Designing a small protein to bind a Lentimonas target: which side chains suited the site

The target is an unannotated protein from an unclassified Lentimonas, and the sequence used may be only one domain of it. Its sequence: MNHLPEEVTKAWEARNPLAVLTTVSKSGTPNTVYVSCYGLGKGKQIMICDIKFGQTLNNLKHGKPEVSFLFQAPNFGAYQLKGIPHYATDGEQFEQGKAFAKPEATVRGVLAIEVTAIYKGSENIQC

The binder is a 64-residue minibinder, and its starting sequence: SEEFLKAFAQLSEEEQKKVLKEVKEENPEIYEENFGNELDVDFMHKPALVYLMKLFIEAIEANQ

Every structure and every outcome below came from computation; nothing here was measured in the laboratory, and whether any of these designs binds is unknown.

The site on the target combines greasy, polar and charged patches. Asn16, Pro17 and Leu18 form a loop at one edge. Strand residues Asn31, Val33, Tyr34 and Val35 run through the middle, with Ser36 just after them. Beyond lie Ile51, Lys52, Phe53 and Gly54, then Gln55 and Thr56 at the start of a helix. Lys102, Glu104 and Ala105 make up a charged loop.

In the starting model, the binder covers this surface mostly with the loop from Glu38 to His45. Glu38 hydrogen-bonds to the target's Thr56 and to the backbone of Gln55 and Gly54, Leu39 sits against Leu18, Tyr34 and Val35, and Asp40 lies on Ile51 and Lys52. The binder's second helix contributes Glu13, in a salt bridge with the target's Lys102, and its fourth helix contributes Tyr51 and Leu52, which cover the Asn16 to Leu18 loop.

The first change put histidine in place of Phe43, in the binder's long loop. With the starting design as the baseline, this was predicted to raise affinity for the target. Phe43 had rested on the target's Glu104 and Ala105, and His43 covered the same two residues. A likely reason is that histidine is more polar than phenylalanine and can carry some positive charge, which suits a neighbour like Glu104. The histidine design became the baseline.

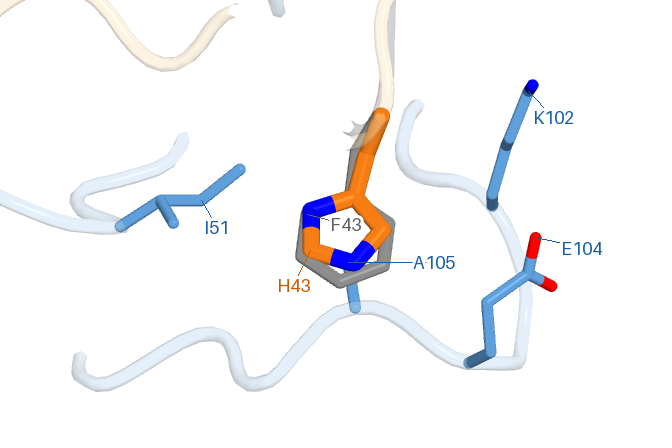
Histidine in place of Phe43, with the old side chain in gray, the new one in orange and the target's Ile51, Lys102, Glu104 and Ala105 in blue. In every panel, a dashed line is a polar contact in that particular model; the discussion ignores those that don't recur across predictions.

Next came histidine in place of Tyr51, on the binder's fourth helix. The predicted consequence was preserved binding, about level with the baseline. Tyr51 had hydrogen-bonded to the target's Asn16 while lying against Asn16, Pro17 and Leu18. His51 kept those three neighbours but hydrogen-bonded to the backbone of Leu18 instead. One polar contact seems to have been traded for another. The baseline stayed as it was.

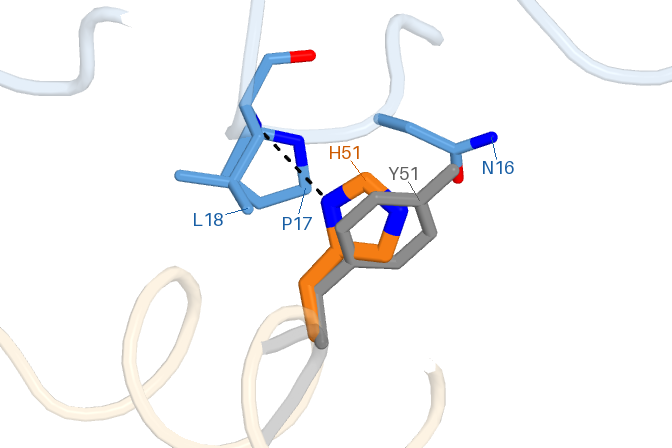
Histidine in place of Tyr51, with the target's Asn16, Pro17 and Leu18.

Two changes were then made together: tyrosine in place of Glu13 on the second helix, and glutamine in place of Glu38 in the loop. With both, the binder was predicted to hold the target far less firmly. The baseline has Glu13 in a salt bridge with the target's Lys102, and Glu38 hydrogen-bonding around Gly54, Gln55 and Thr56. The model could not place the new side chains reliably. Both changes removed a negative charge, which may have mattered, but the pair cannot be separated. It was not carried forward.

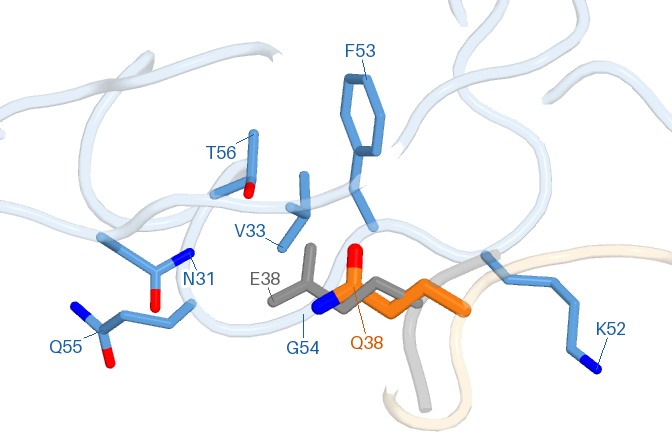
Glutamine in place of Glu38, with the target's Asn31, Val33, Lys52, Phe53, Gly54, Gln55 and Thr56.

Valine in place of His43 returned to the loop position changed earlier. Carrying it, the binder was predicted to be impaired in binding relative to the baseline. Val43 still touched the target's Ala105 but leaned on Ile51 rather than Glu104. Valine can offer Glu104 neither polarity nor charge, which probably accounts for the loss. His43 was retained.

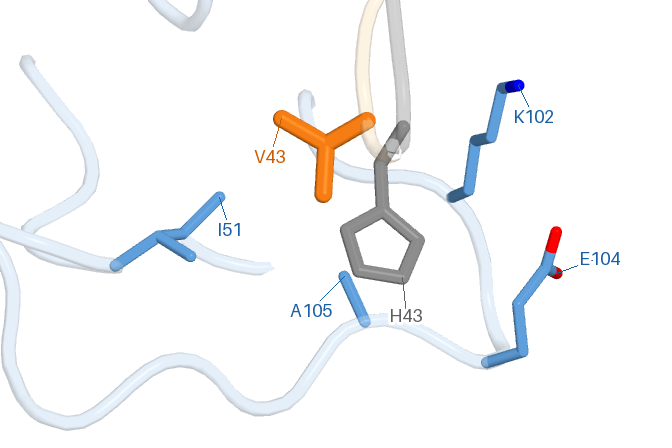
Valine in place of His43, with the target's Ile51, Lys102, Glu104 and Ala105.

The following design had aspartate in place of His45, near the end of the same loop. Its predicted affinity for the target was higher than the baseline's. His45 had rested against the target's Lys102, whereas Asp45 made only slight contact with it. Less contact with a better result suggests that charge counted for more than packing here, since a negative side chain suits the surroundings of a lysine. Asp45 joined His43 in the baseline.

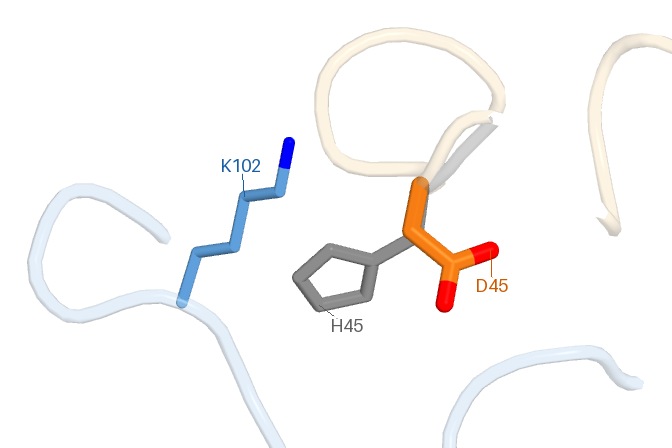
Aspartate in place of His45, with the target's Lys102.

Another paired design carried threonine in place of Val50 and histidine in place of Tyr51, neighbours on the fourth helix. Against the baseline, the pair was predicted to raise affinity for the target. Residue 50 had no steady contact with the target before or after. His51 again lay on Asn16, Pro17 and Leu18 and hydrogen-bonded to the backbone of Leu18, and the binder's Leu55 now also rested on the target's Tyr34. His51 alone had been about neutral, but on an earlier baseline, so the gain cannot be assigned to either change. Both were carried forward.

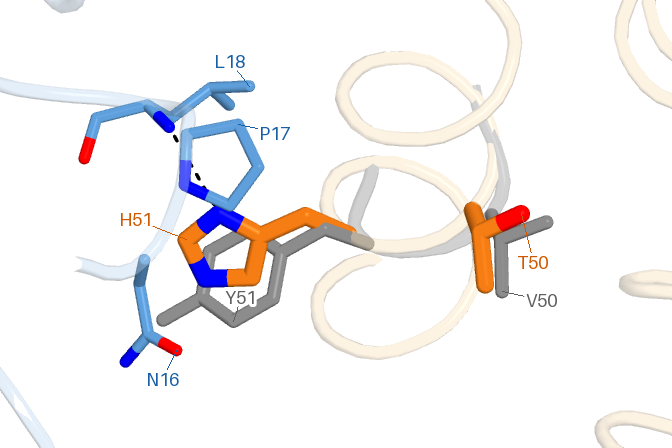
Histidine in place of Tyr51 and threonine in place of Val50, with the target's Asn16, Pro17 and Leu18.

Glutamine in place of Lys54, also on the fourth helix, came next. The predicted consequence was preserved binding. Neither side chain had a steady contact with the target, so losing the positive charge here appears to matter little. The baseline was unchanged.

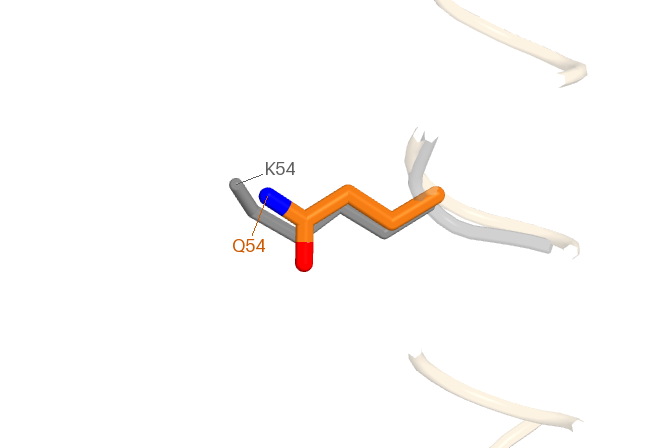
Glutamine in place of Lys54, with no target residue close enough to be drawn.

Lysine in place of Glu38 reversed the charge at the loop's main hydrogen-bonding position. With it, the binder was predicted to hold the target much less firmly. Glu38 had lain on Val33, Phe53 and Gly54 and hydrogen-bonded to Thr56 and to the backbone of Gly54 and Gln55. Lys38 lost all of that and rested on the target's Lys52, an unfavourable pairing of like charges. Nearby, Asp40 lost its contact with Lys52, and Met44 its backbone hydrogen bond to Lys102. Glu38 stayed.

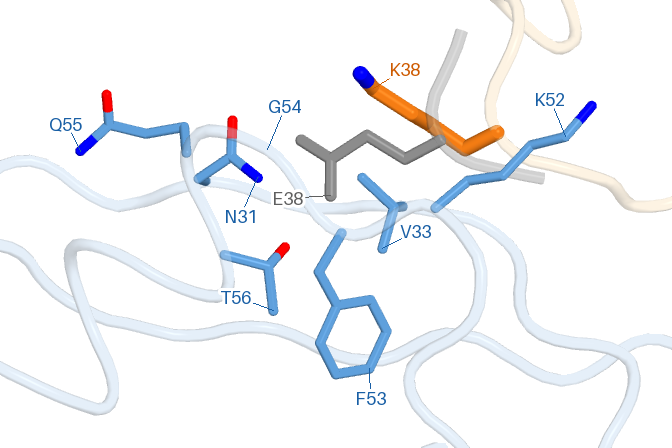
Lysine in place of Glu38, with the target's Asn31, Val33, Lys52, Phe53, Gly54, Gln55 and Thr56.

Glutamine in place of Glu33, on the third helix, left the binder unchanged in predicted binding relative to the baseline. Neither residue made steady contact with the target, which fits the flat result: the negative charge at this position does not seem to be needed. The baseline carried on with Glu33.

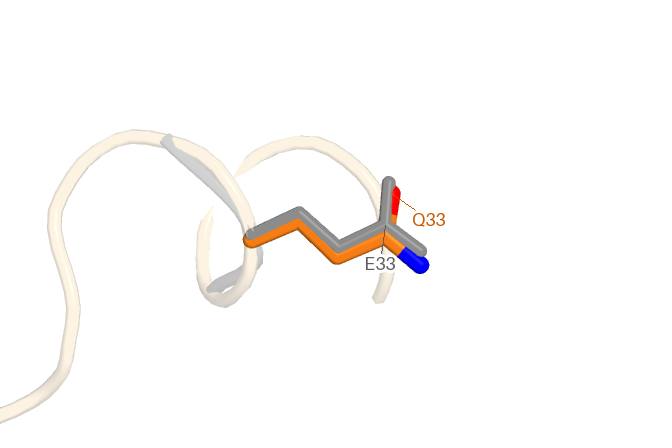
Glutamine in place of Glu33, with no target residue close enough to be drawn.

Tyrosine in place of His43 was the next change in the loop. Its predicted affinity was far lower than the baseline's. Tyr43 rested on the same target residues as His43, Glu104 and Ala105, so the contacts do not explain so large a drop. Tyrosine does lack histidine's capacity for positive charge beside Glu104, though that may be only part of the reason. His43 was kept.

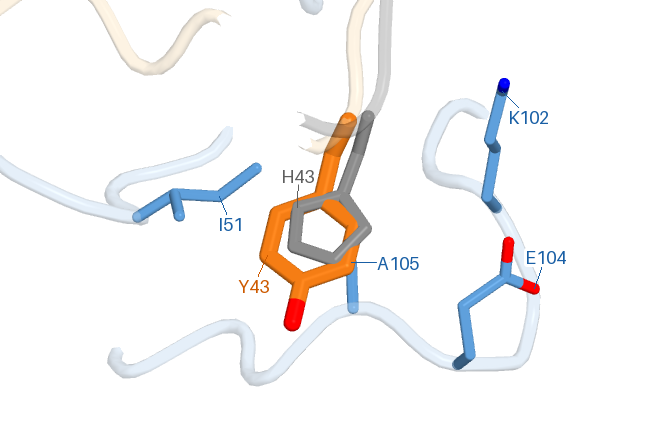
Tyrosine in place of His43, with the target's Ile51, Lys102, Glu104 and Ala105.

Valine then took the place of Met44, the neighbouring loop residue. Relative to the baseline, this was predicted to lower affinity for the target. Met44 had lain on the target's Ser36 and made a backbone hydrogen bond to Lys102; Val44 only grazed both. Leu39 and Asp40 picked up new contacts with Ser36, but Asp40 came away from Lys52. Valine's shorter side chain probably reaches too little of this surface. Met44 remained.

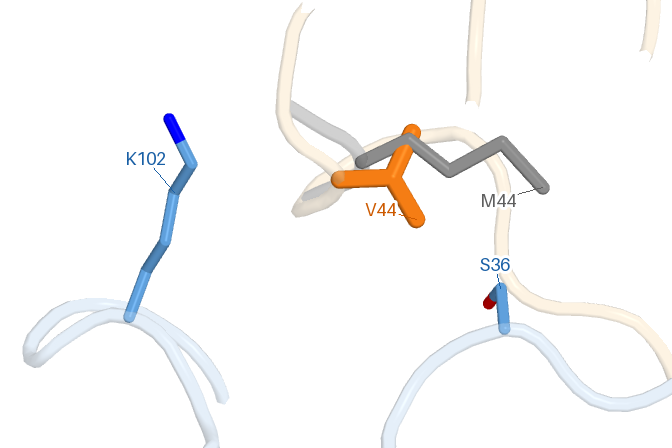
Valine in place of Met44, with the target's Ser36 and Lys102.

Tyrosine in place of Leu39 altered the greasy centre of the loop. The predicted consequence was severely weakened binding. In the baseline, Leu39 sat on the target's Tyr34 and Val35. Tyr39 could not be placed with confidence, so its contacts say little, but a bulkier, more polar ring may not fit where leucine did. The baseline kept Leu39.

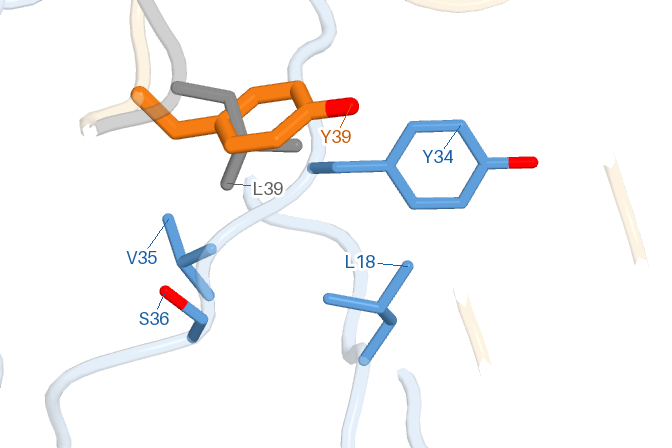
Tyrosine in place of Leu39, with the target's Leu18, Tyr34, Val35 and Ser36.

Glutamate in place of Ala48 was made on the fourth helix. With it, the binder was predicted to hold the target less firmly. Ala48 had only grazed Pro17, Leu18 and Ser36. Glu48 made fuller contact with Pro17 and Ser36, while Met44 lost its hold on Ser36. More contact did not help, perhaps because neither Pro17 nor Ser36 offers a charge to balance glutamate's. Ala48 stayed.

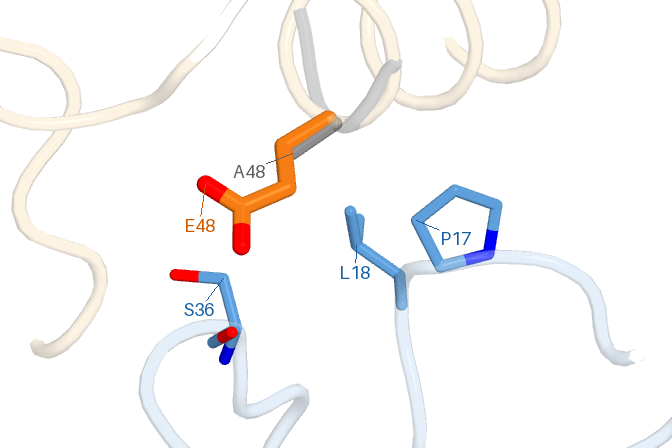
Glutamate in place of Ala48, with the target's Pro17, Leu18 and Ser36.

Threonine in place of Pro47, one position earlier, left the binder impaired in predicted binding relative to the baseline. Both residues made only slight contact with the target's Pro17, so the contacts do not account for the loss. Pro47 was retained.

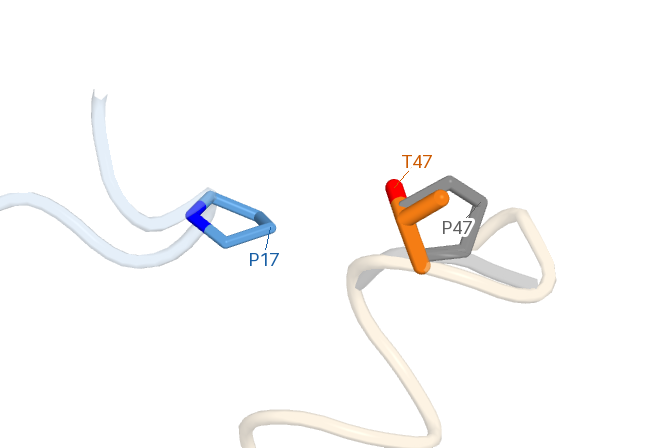
Threonine in place of Pro47, with the target's Pro17.

A further pair combined arginine in place of Glu13 with tyrosine in place of Leu52. Its predicted affinity was far lower than the baseline's. Glu13 had formed the salt bridge with the target's Lys102, and Leu52 had rested on Leu18; neither replacement could be placed reliably. Arginine would put a positive charge where a negative one had faced Lys102, a plausible source of trouble, but the share due to each change is unknown. Neither was adopted.

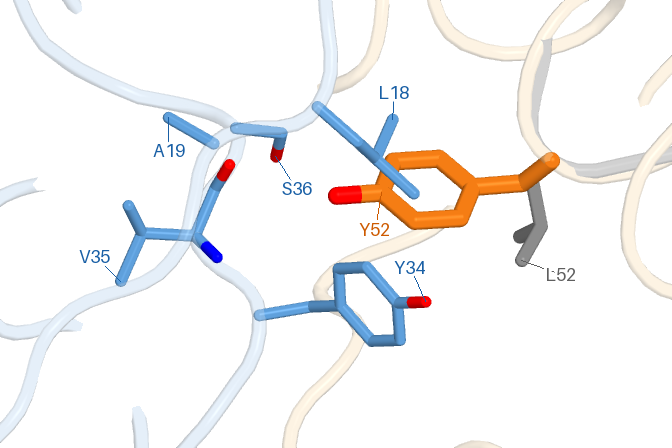
Tyrosine in place of Leu52, laid onto the earlier design's pose, with the target's Leu18, Ala19, Tyr34, Val35 and Ser36.

Leucine in place of Asp40 came next in the loop. Against the baseline, it was predicted to lower affinity for the target sharply. Asp40 had lain on Ile51 and Lys52. Leu40 kept only Lys52, while His43 moved onto Ile51. Swapping a negative side chain for a greasy one beside a lysine gives up a favourable charge pairing, the likeliest reason for the drop. Asp40 stayed.

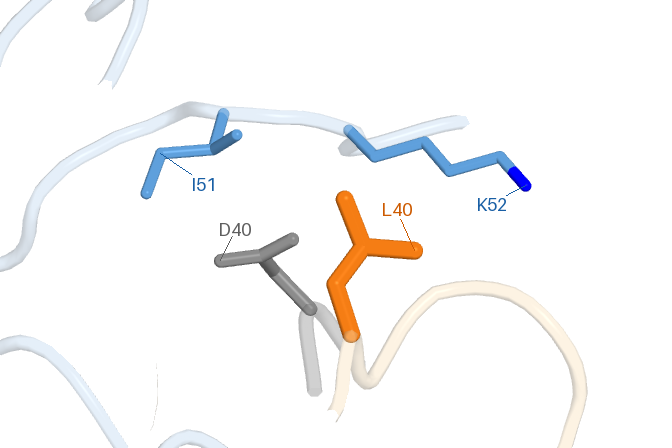
Leucine in place of Asp40, with the target's Ile51 and Lys52.

The next design paired histidine in place of Asn37 with isoleucine in place of Leu39. The predicted consequence was much weaker binding. Asn37 had only grazed the target's Lys52, and His37 only grazed Val33 and Tyr34. Leu39's firm contact with Tyr34 and Val35 gave way to slight touches on Leu18, Tyr34 and Lys52. Glu38 gained a hydrogen bond to Asn31, evidently not enough to compensate. The lost packing at residue 39 may be to blame, but the two changes were not separated. The baseline stood.

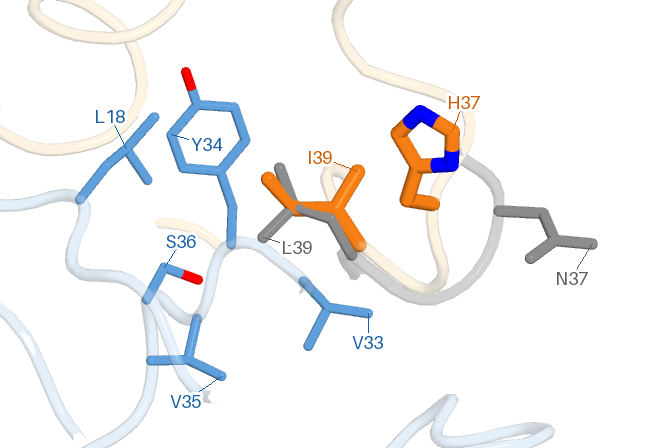
Isoleucine in place of Leu39 and histidine in place of Asn37, with the target's Leu18, Val33, Tyr34, Val35 and Ser36.

The best design overall was therefore the one with His43, Asp45, Thr50 and His51. It was predicted to bind far better than the starting design, and its interface was modelled with confidence. Its sequence: SEEFLKAFAQLSEEEQKKVLKEVKEENPEIYEENFGNELDVDHMDKPALTHLMKLFIEAIEANQ

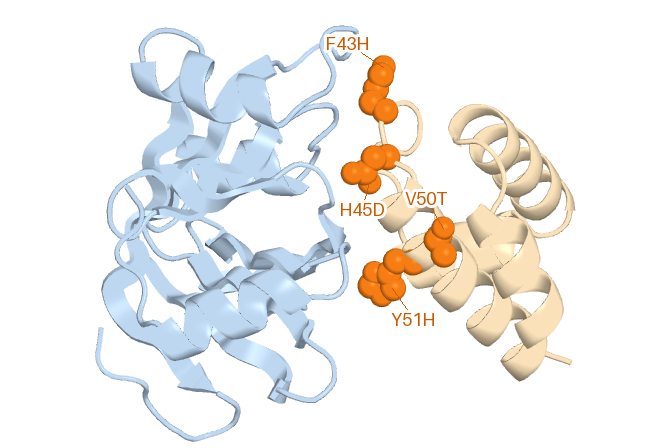
The whole final complex, with the target in pale blue, the binder in pale orange and the side chains that differ from the start as orange spheres.

Taken together, the predictions favor a binder that meets this target's lysines with negative charge and its greasy strand with a well-fitted leucine. Position 38 carries much of the interface and favors glutamate, which hydrogen-bonds around Gly54, Gln55 and Thr56; lysine there was strongly disfavored. Aspartate is favored at position 40, beside Lys52, and at position 45, near Lys102. Glutamate at position 13 makes a salt bridge with Lys102 and looks worth keeping, although it was replaced only alongside other changes.

Position 39 favors leucine against Tyr34 and Val35. Tyrosine did badly there, and isoleucine did badly in a design that also changed position 37. Position 44 favors methionine over valine. Position 43, facing Glu104 and Ala105, favors histidine over phenylalanine, valine and, most markedly, tyrosine, so an aromatic ring alone is not enough.

On the fourth helix, histidine at position 51 looks at least as good as tyrosine, and it came with a gain when paired with threonine at position 50. Leucine at position 52 covers Leu18, but was tested only in a pair. Positions 47 and 48 favor the original proline and alanine, even though they scarcely touch the target. Positions 33 and 54, away from the interface, tolerated the loss of their charge. The things to avoid are positive charge near Lys52 or Lys102, greasy replacements for the loop's acidic residues, and added bulk or charge where the helix passes Pro17 and Ser36.